Antibody substitutions against a PemK/MazF family toxin

An arginine stands out from one strand of the target, a bacterial PemK/MazF family toxin of a type II toxin-antitoxin system. Acidic side chains from both chains of the starting antibody Fv converge on it.

Target: MTNYKRGDIVIVSFVFSDESGVKQRPAVIISTDAYHRQRQEVIIQAVTSRTDRILTGDYLIRDWKQAKLVSPSVATGIIRTVKRDMIIRKLGTLSNYDLNEIEHKLISIIGLKRSVAK

Starting Fv: VH: EVQLVESGGGLVQPGGSLRLSCAASGFTNKNYSMNWVRQAPGKGLEWVGEIIIFKKKTTTHYAESVKGRFTISRDDSKNSLYLQMNSLKTEDTAVYYCARDDELGNYLVDFEGAMYPWGQGTTVTVSS VL: DIVMTQTPLSLSVTPGQPASISCKSSQSLEDDFGGIELNWVLQKPGQSPQRLIYEGSHRDSGVPDRFSGSGSGTDFTLKISRVEAEDVGVYYCMQSKKYQTFGQGTKLEIK

Backbone model:
């Protein structure tokens, strides 16, 4: 899977900040096709199955079964830019509803204003 | 069906060597991170080492108790995982298990087979 | 290395009664990605180990809902609301944040 698009659920390799190891985690692609066409990077939002603590910018995914996730999951406010080759494979795609909700959370956490075109 | 079968255990003298095998079926071994875990007679579980996938490369890590003496490798054509054990000590006497790391299965509905499969183990006895 | 300490090491329970096992880690098991790297593993007599709980509180497929995991940071608990005969065995907590480290194990018996 080399053609990733916004809303895709993918598996990404992460390196721990203490360099002790590497974990593989689900993530949501939030960058646009235009971004992808001009770069080797994608922008992702980490996904966790930890649902007992919802922090600012987190979104509890409603349609997790449709997205091919095993259990209720949170799109966390943890955002990373990663090289495309850090993506192992695509798992599924978010519903339009969940993607819209994530977009609203992203606007909030990075301090953007709602636009009229939106 | 996902299965892991360990083999190659036996009796060996201190200072000797053995090579354990872990034959995988029902899934493609190279697509997963794998672990070796051992259990001495009457004792708890002890992690031995791992072979993991990072940036489409494989990397190995080991417990301090075996580092420098044990080597984990994999043969993709035989769908098998290996543990080469050198300079064996009596403390290495244990049942050795291989286990597939199903970290992806924590999140996916369409992964291959059972969650976190373990083999049935192979016994290594190191004594004079 | 992250050290895992379990209490108690042995537990005898009347069938139908609850059981609780504590696990403490020498470092926080919360990872950089919003997850908890704590697992519970059961080894029944004469069998290979099997994972019961991952991410601190999530049951693996086929694990009865009488099993529950909780906790965060360095303090974790496995509870069995009503112990059954099939629950006998040794329970291990295992951290997966930095490689793997197991607790000493808790042997559960029926009295």
């Amino acid at each position: 899977m080399t053609n990733y698009k916004r809303g895709d659920i993918v598996i990404v390799s992460f390196v721990f900040s203490d360099e002790s190891g590497v974990k593989q985690r689900p993530a949501v692609i939030i960058s646009t096709d235009a971004y992808h066409r001009q770069r080797q990077e994608v922008i992702i939002q980490a996904v966790t199955s930890r649902t007992d603590r919802i922090l600012t910018g987190d979104y509890l995914i409603r349609d997790w079964k449709q997205a091919k996730l095993v259990s209720p999951s949170v799109a966390t406010g943890i955002i990373r830019t990663v090289k495309r080759d850090m993506i192992i494979r695509k798992l599924g795609t978010l519903s339009n509803y969940d993607l819209n909700e994530i977009e609203h959370k992203l606007i909030s956490i990075i301090g953007l204003k709602r636009s009229v075109a939106k | 069906e996902v299965q892991l079968v360990e083999s190659g255990g036996g009796l060996v003298q201190p200072g000797g060597s053995l090579r354990l095998s872990c034959a995988a079926s029902g899934f493609t071994n190279k697509n997963y991170s794998m672990n070796w875990v051992r259990q001495a007679p009457g004792k708890g579980l002890e992690w031995v080492g791992e072979i993991i996938i990072f940036k489409k490369k494989t990397t190995t890590h080991y417990a301090e108790s075996v580092k420098g003496r044990f080597t984990i490798s994999r043969d993709d054509s035989k769908n098998s995982l290996y543990l080469q054990m050198n300079s064996l000590k009596t403390e290495d006497t244990a049942v050795y298990y291989c286990a597939r790391d199903d970290e992806l299965g924590n999140y996916l509905v369409d992964f291959e087979g059972a969650m976190y499969p373990w083999g049935q183990g192979t016994t290594v006895t190191v004594s004079s | 290395d992250i050290v895992m300490t379990q209490t108690p090491l042995s537990l005898s329970v009347t069938p139908g009664q609850p059981a609780s096992i504590s696990c403490k880690s020498s470092q926080s098991l919360e990872d950089d990605f919003g997850g908890i790297e704590l697992n519970w593993v059961l080894q029944k007599p004469g069998q290979s180990p099997q994972r019961l709980i991952y991410e601190g509180s999530h049951r693996d497929s086929g694990v009865p809902d009488r099993f529950s995991g909780s906790g965060s940071g360095t303090d974790f608990t496995l509870k069995i609301s009503r112990v059954e005969a099939e629950d006998v065995g040794v329970y291990y907590c295992m951290q997966s944040k930095k490689y793997q480290t197991f607790g000493q194990g808790t042997k559960l018996e029926i009295k």

All structures and effects on binding described here come from calculation, not experiment. Binder residues carry H: or L: for the heavy or light chain and are numbered sequentially along each; target residues have no prefix. Each design is built on the incumbent, the best so far, and compared with it.

The first design is H:E103N/H:N106I, in CDR-H3. H:Glu103 rests against Lys23 and forms a salt bridge with that arginine, Arg25, while H:Asn106 grazes Val70. Predicted affinity is about the same, so the start remains the incumbent. Both new residues make only glancing contacts, suggesting that this salt bridge is dispensable.

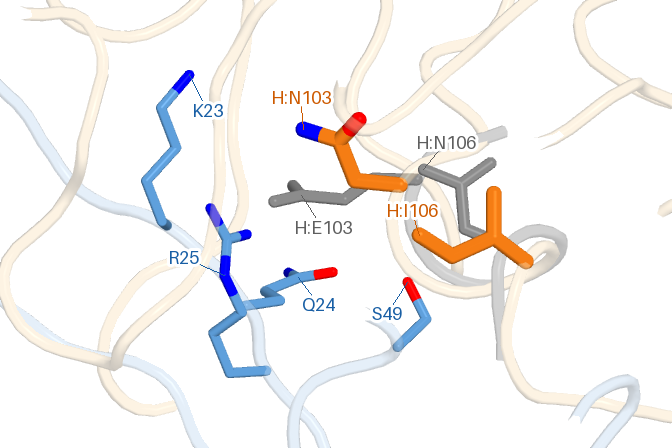
H:E103N/H:N106I near Lys23, Arg25 and Ser49, with old side chains gray, new ones orange and target residues blue. Throughout, dashed lines are the polar contacts of just the one model drawn; the text follows the consensus of the predictions, so the two can differ.

L:E30V/L:E55H replaces a CDR-L1 glutamate paired with Arg50 and Arg53, and a CDR-L2 glutamate that skims Arg25 and Ser49. The calculation has no preference, and the incumbent stays. L:Val30 finds no steady partner, while L:His55 hydrogen-bonds to Ser49. Either the lost salt bridges are worth little or the gains offset them.

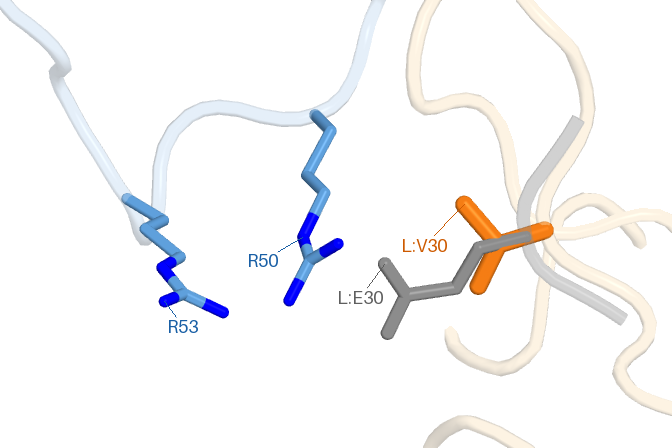
L:E30V with Arg50 and Arg53.

L:F33Y adds a hydroxyl to a CDR-L1 ring lying against Phe14 and Phe16. The design performs like the incumbent in silico and is set aside. Tyrosine keeps both aromatic neighbors and also reaches Ala46 and Arg80, with no evident benefit.

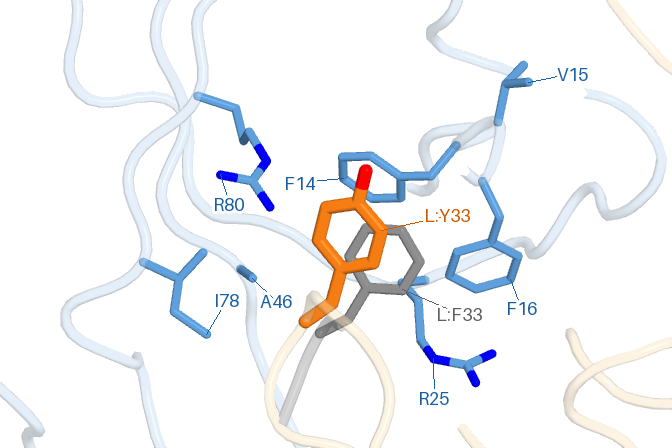
L:F33Y among Phe14, Phe16, Ala46 and Arg80.

H:Y107I/H:L108V alters CDR-H3, where the tyrosine meets Arg25 and Pro26 and the leucine meets Leu91. This is expected to be a weaker binder. H:Ile107 contacts Ile11, Pro26 and Leu91, but H:Val108 hardly reaches Val70, and the salt bridge from H:Glu103 to Arg25 disappears. Smaller, beta-branched side chains may fill this surface poorly, though neither substitution is isolated.

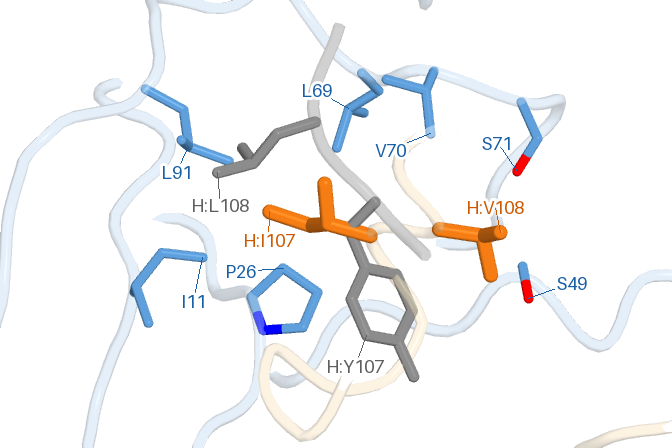
H:Y107I/H:L108V with Ile11, Pro26, Val70 and Leu91.

H:F54L/H:E103D changes the CDR-H2 ring that covers Ser13, Val15 and Val22, and shortens the glutamate at Lys23 and Arg25. Predicted affinity is essentially unchanged, and neither substitution is kept. H:Leu54 retains the valines, while H:Asp103 keeps the salt bridge and hydrogen-bonds to the Gln24 backbone, so losses and gains may balance.

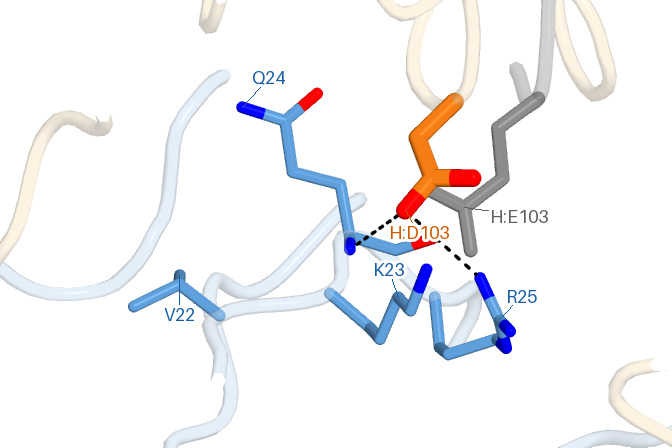
H:E103D beside Lys23, Gln24 and Arg25.

L:G35D puts a side chain on a CDR-L1 glycine that only brushes Thr48. It is favored by the calculation and becomes the incumbent. L:Asp35 forms a salt bridge with Arg25 and hydrogen-bonds to Thr48, which loses its bond to the L:Gly34 backbone. A short carboxylate seems well placed to serve both the positive charge and the polar neighbor.

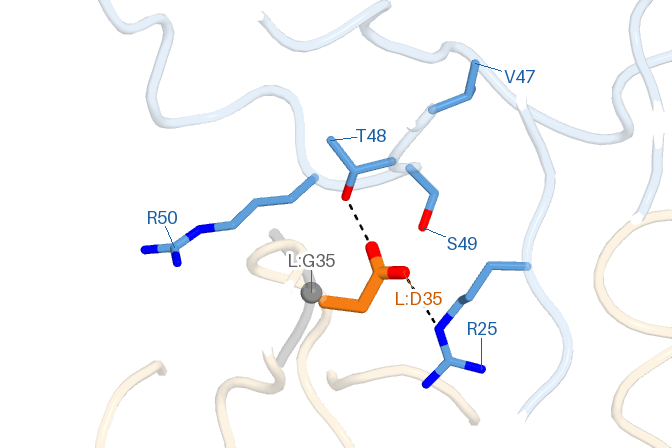
L:G35D with Arg25 and Thr48.

H:K55L/L:H58Y replaces a CDR-H2 lysine lying on Met86 and a CDR-L2 histidine hydrogen-bonded to Ser49. The pair underperforms in silico and is dropped. H:Leu55 touches Asp85 and Met86, and L:Tyr58 bonds to the Ser49 backbone instead. The larger ring may fit less well, but this design alone cannot assign the cost.

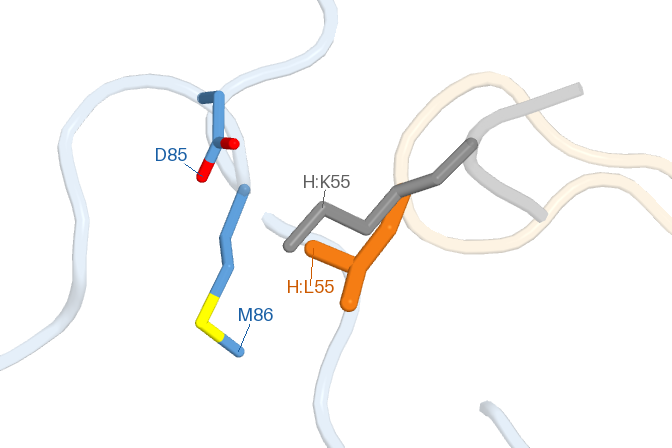
H:K55L with Asp85 and Met86.

H:K55L/L:D31S combines the same substitution at Met86 with removal of a CDR-L1 acid that touches Phe16 and pairs with Arg25. Predicted affinity is higher, and both are carried forward. H:Leu55 keeps Met86, a plausible hydrophobic partner; L:Ser31 keeps Phe16 without the salt bridge; and L:Lys97 now pairs with Asp18. The credit cannot be divided, but L:H58Y becomes the likelier culprit in the previous design.

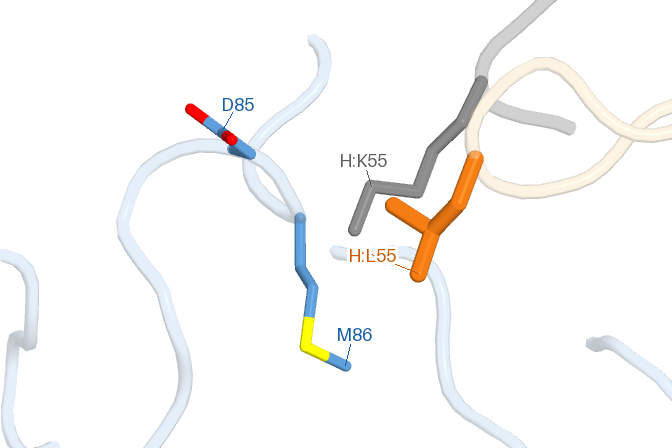
H:K55L beside Asp85 and Met86.

L:E30K reverses the charge of the glutamate that bridges to Arg50 and Arg53. The calculation strongly disfavors it. L:Lys30 has no stable contact, and CDR-H3 loses some packing. Since valine was tolerated here, albeit alongside another substitution, repulsion from the arginines is a better explanation than the missing salt bridges alone.

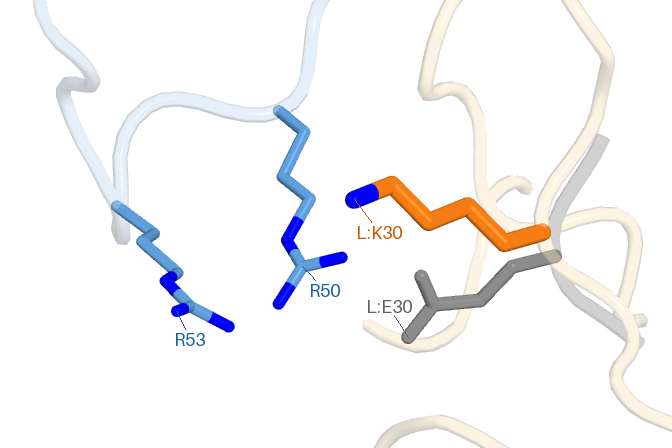
L:E30K with Arg50 and Arg53.

In H:E103Q/L:S96R, the outgoing glutamate contacts Lys23, the Gln24 backbone and Arg25, and the CDR-L3 serine bonds to Lys23 through its own backbone. The design outperforms the incumbent in silico and replaces it. H:Gln103 hydrogen-bonds to the backbone of Val22 and Gln24, and L:Arg96 lies along Lys23 despite the like charge of Arg25 nearby. CDR-H1 joins in, with H:Asn31 at Ser13 and Asp85 and H:Ser33 at Gly21. An amide, which both donates and accepts hydrogen bonds, may suit this backbone, although either substitution could drive the gain.

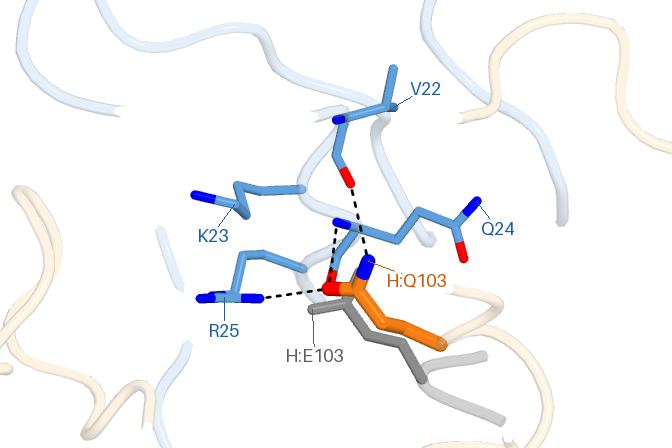
H:E103Q along Val22, Lys23, Gln24 and Arg25.

H:D102E lengthens a CDR-H3 aspartate that scarcely meets Gln24. Predicted affinity is far lower. H:Glu102 makes no lasting contact, and the CDR-H1 contacts just gained are lost. Its own contacts do not explain so large an effect; perhaps the aspartate supports the loop's shape.

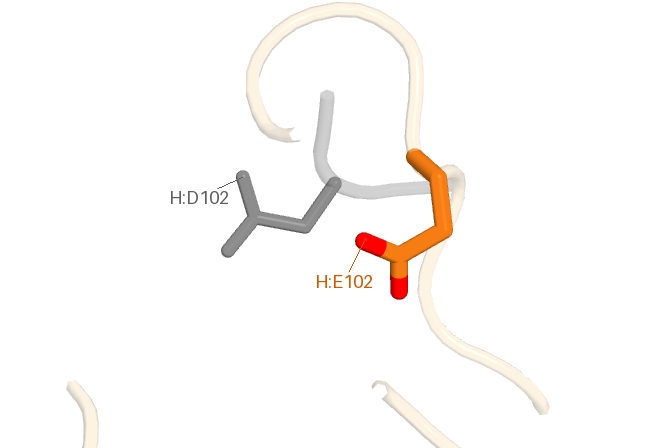
H:D102E, with the old binder laid onto the new pose and no target residue close enough to draw.

H:N29F/L:Y99G changes a CDR-H1 asparagine at the fringe of Gln24 and Ile88, and a CDR-L3 tyrosine that rests on Ser20 and bonds to it through its backbone. The calculation disfavors the pair. H:Phe29 finds no steady partner, L:Gly99 only grazes Ser20, and CDR-H1 again loses contacts. Removing one ring or adding the other could be responsible.

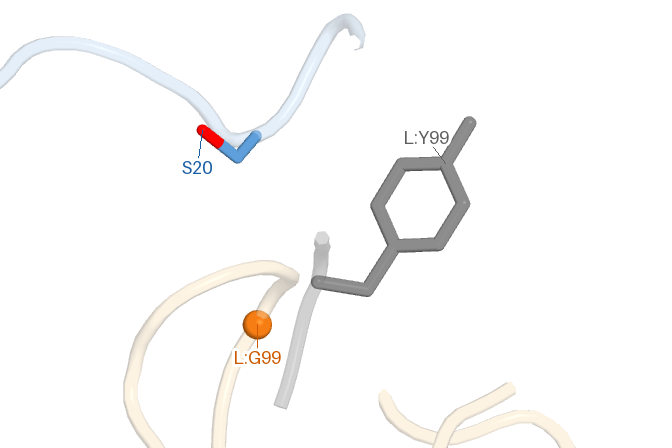
L:Y99G with Ser20.

L:H58Q/L:K98S replaces the histidine bonded to Ser49 and a CDR-L3 lysine loosely adjoining Asp18 and Ser20. A weaker binder is expected. L:Gln58 touches Ser49 without the hydrogen bond, and L:Ser98 skims Ser20. As with tyrosine earlier, this hints that histidine has the better geometry for Ser49, though neither case isolates it.

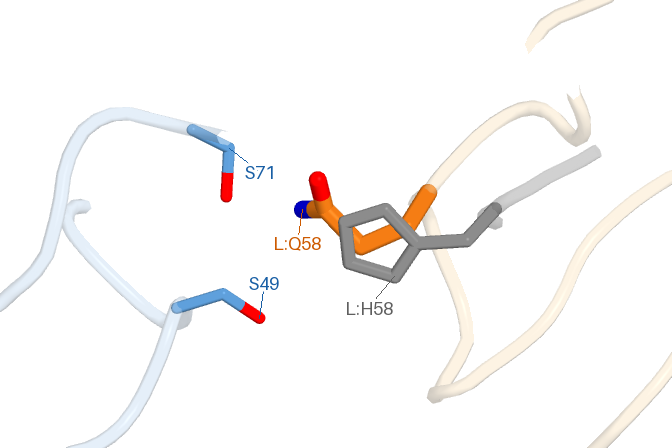
L:H58Q with Ser49 and Ser71.

H:S33A/H:F54V trims a serine that touches Gly21 and bonds to the Val22 backbone, and a ring that now spans Ser13, Phe14, Val15 and Met86. It underperforms in silico. H:Ala33 loses steady contact, and H:Val54 reaches only Val15 and Val22. The missing hydroxyl and the smaller hydrophobic surface may both contribute.

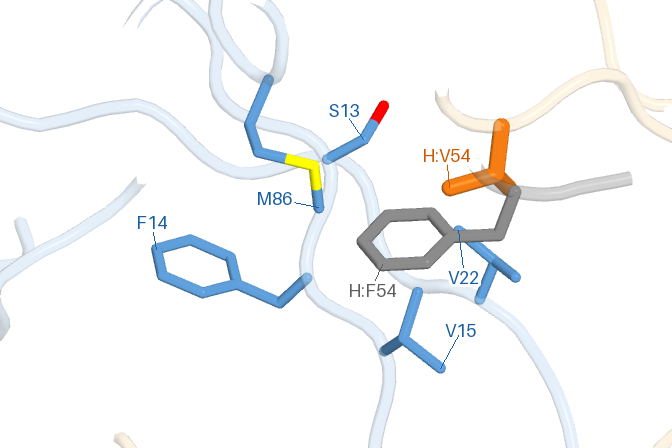
H:F54V among Ser13, Phe14, Val15, Val22 and Met86.

H:Q103R/L:G34A changes the glutamine bonded to Val22 and Gln24, and a CDR-L1 glycine whose backbone bonds to Arg50. This is expected to be a much weaker binder. H:Arg103 keeps the bond to Val22 but not those to Gln24, and L:Ala34 loses the bond to Arg50. Positive charge beside Lys23 and Arg25 may be costly, as may a methyl group where the loop had glycine's freedom.

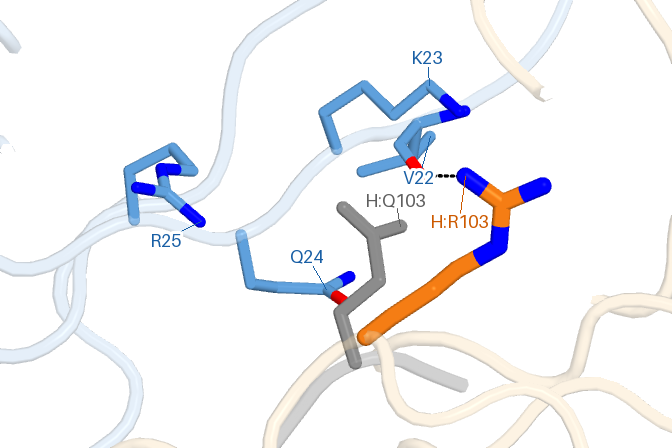
H:Q103R along Val22, Lys23, Gln24 and Arg25.

L:S31D/L:F33Y alters a serine now only lightly touching Glu19 and Arg25, and a ring nestled among Phe14, Phe16, Arg25, Ala46, Ile78 and Arg80. Predicted affinity is lower. L:Asp31 pairs with Lys23, while L:Tyr33 hydrogen-bonds to Arg80 and leaves both phenylalanines. The new polar contacts apparently fail to repay the lost packing.

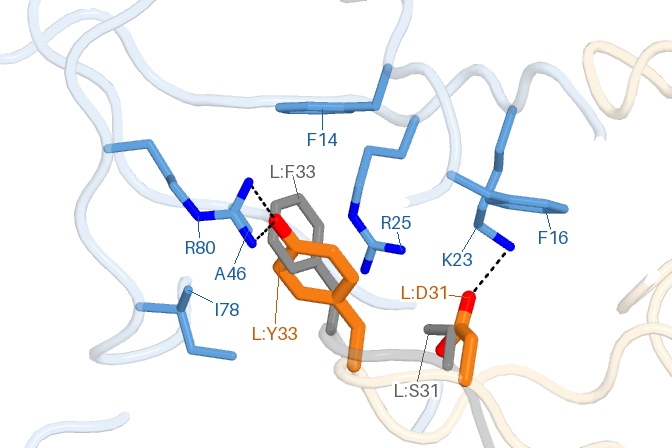
L:S31D/L:F33Y with Phe14, Phe16, Lys23 and Arg80.

H:Y107F/L:F33Y adds the hydroxyl to that same light-chain ring and removes one from H:Tyr107, which lies on Ile11 and Pro26 and bonds to the Gln24 backbone. The design is disfavored by the calculation. H:Phe107 keeps its packing but loses the hydrogen bond, and L:Tyr33 gives up Ile78 and Arg80. L:F33Y alone was neutral, which points toward H:Y107F, although that comparison used an earlier incumbent.

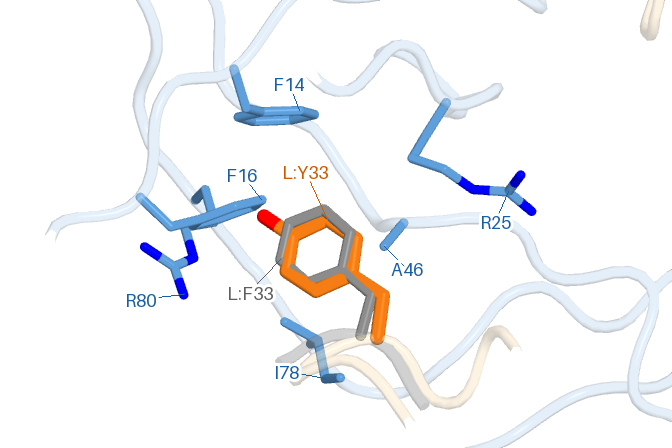
L:F33Y among Phe14, Phe16, Ile78 and Arg80.

The best design overall is the start plus H:K55L/H:E103Q/L:D31S/L:G35D/L:S96R, and its predicted affinity is far higher than that of the start.

Best design: VH: EVQLVESGGGLVQPGGSLRLSCAASGFTNKNYSMNWVRQAPGKGLEWVGEIIIFLKKTTTHYAESVKGRFTISRDDSKNSLYLQMNSLKTEDTAVYYCARDDQLGNYLVDFEGAMYPWGQGTTVTVSS VL: DIVMTQTPLSLSVTPGQPASISCKSSQSLESDFGDIELNWVLQKPGQSPQRLIYEGSHRDSGVPDRFSGSGSGTDFTLKISRVEAEDVGVYYCMQRKKYQTFGQGTKLEIK

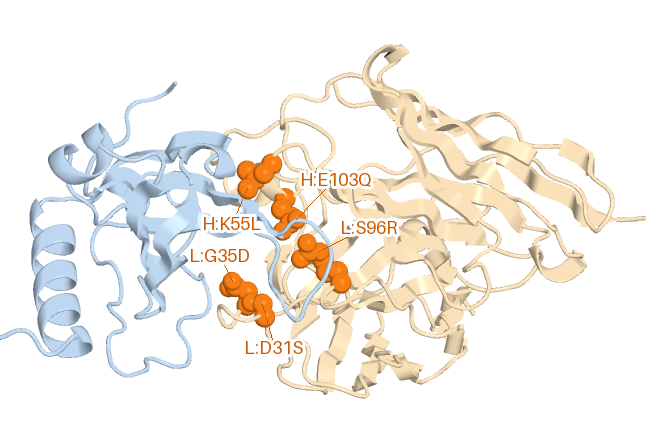
The whole final complex, with the target pale blue, the binder pale orange and side chains that differ from the start as orange spheres.

The predictions favor a binder that meets this target's positive charge with well-placed acids. The clearest case is aspartate at L:35, between Arg25 and Thr48; L:Glu37 also pairs with Arg25, and L:Glu30 with Arg50. Along the backbone from Gly21 to Gln24, the favored design uses neutral hydrogen-bonding side chains: H:Gln103, H:Ser33 and H:Tyr107. Its hydrophobic contacts come from L:Phe33 at Phe14 and Phe16, H:Phe54 and H:Leu55 around Met86, and CDR-H3 over Ile11 and Pro26. It also has L:Ser31 and L:Arg96, with L:His58 at Ser49 and L:Tyr99 at Ser20, though the evidence for most of these preferences comes from paired substitutions.

The calculations argue most directly against lysine at L:30 and against lengthening H:Asp102. With less certainty about the individual cause, they also discourage arginine at H:103, replacing L:Gly34 or L:His58, and trading interface rings for glycine or small beta-branched side chains.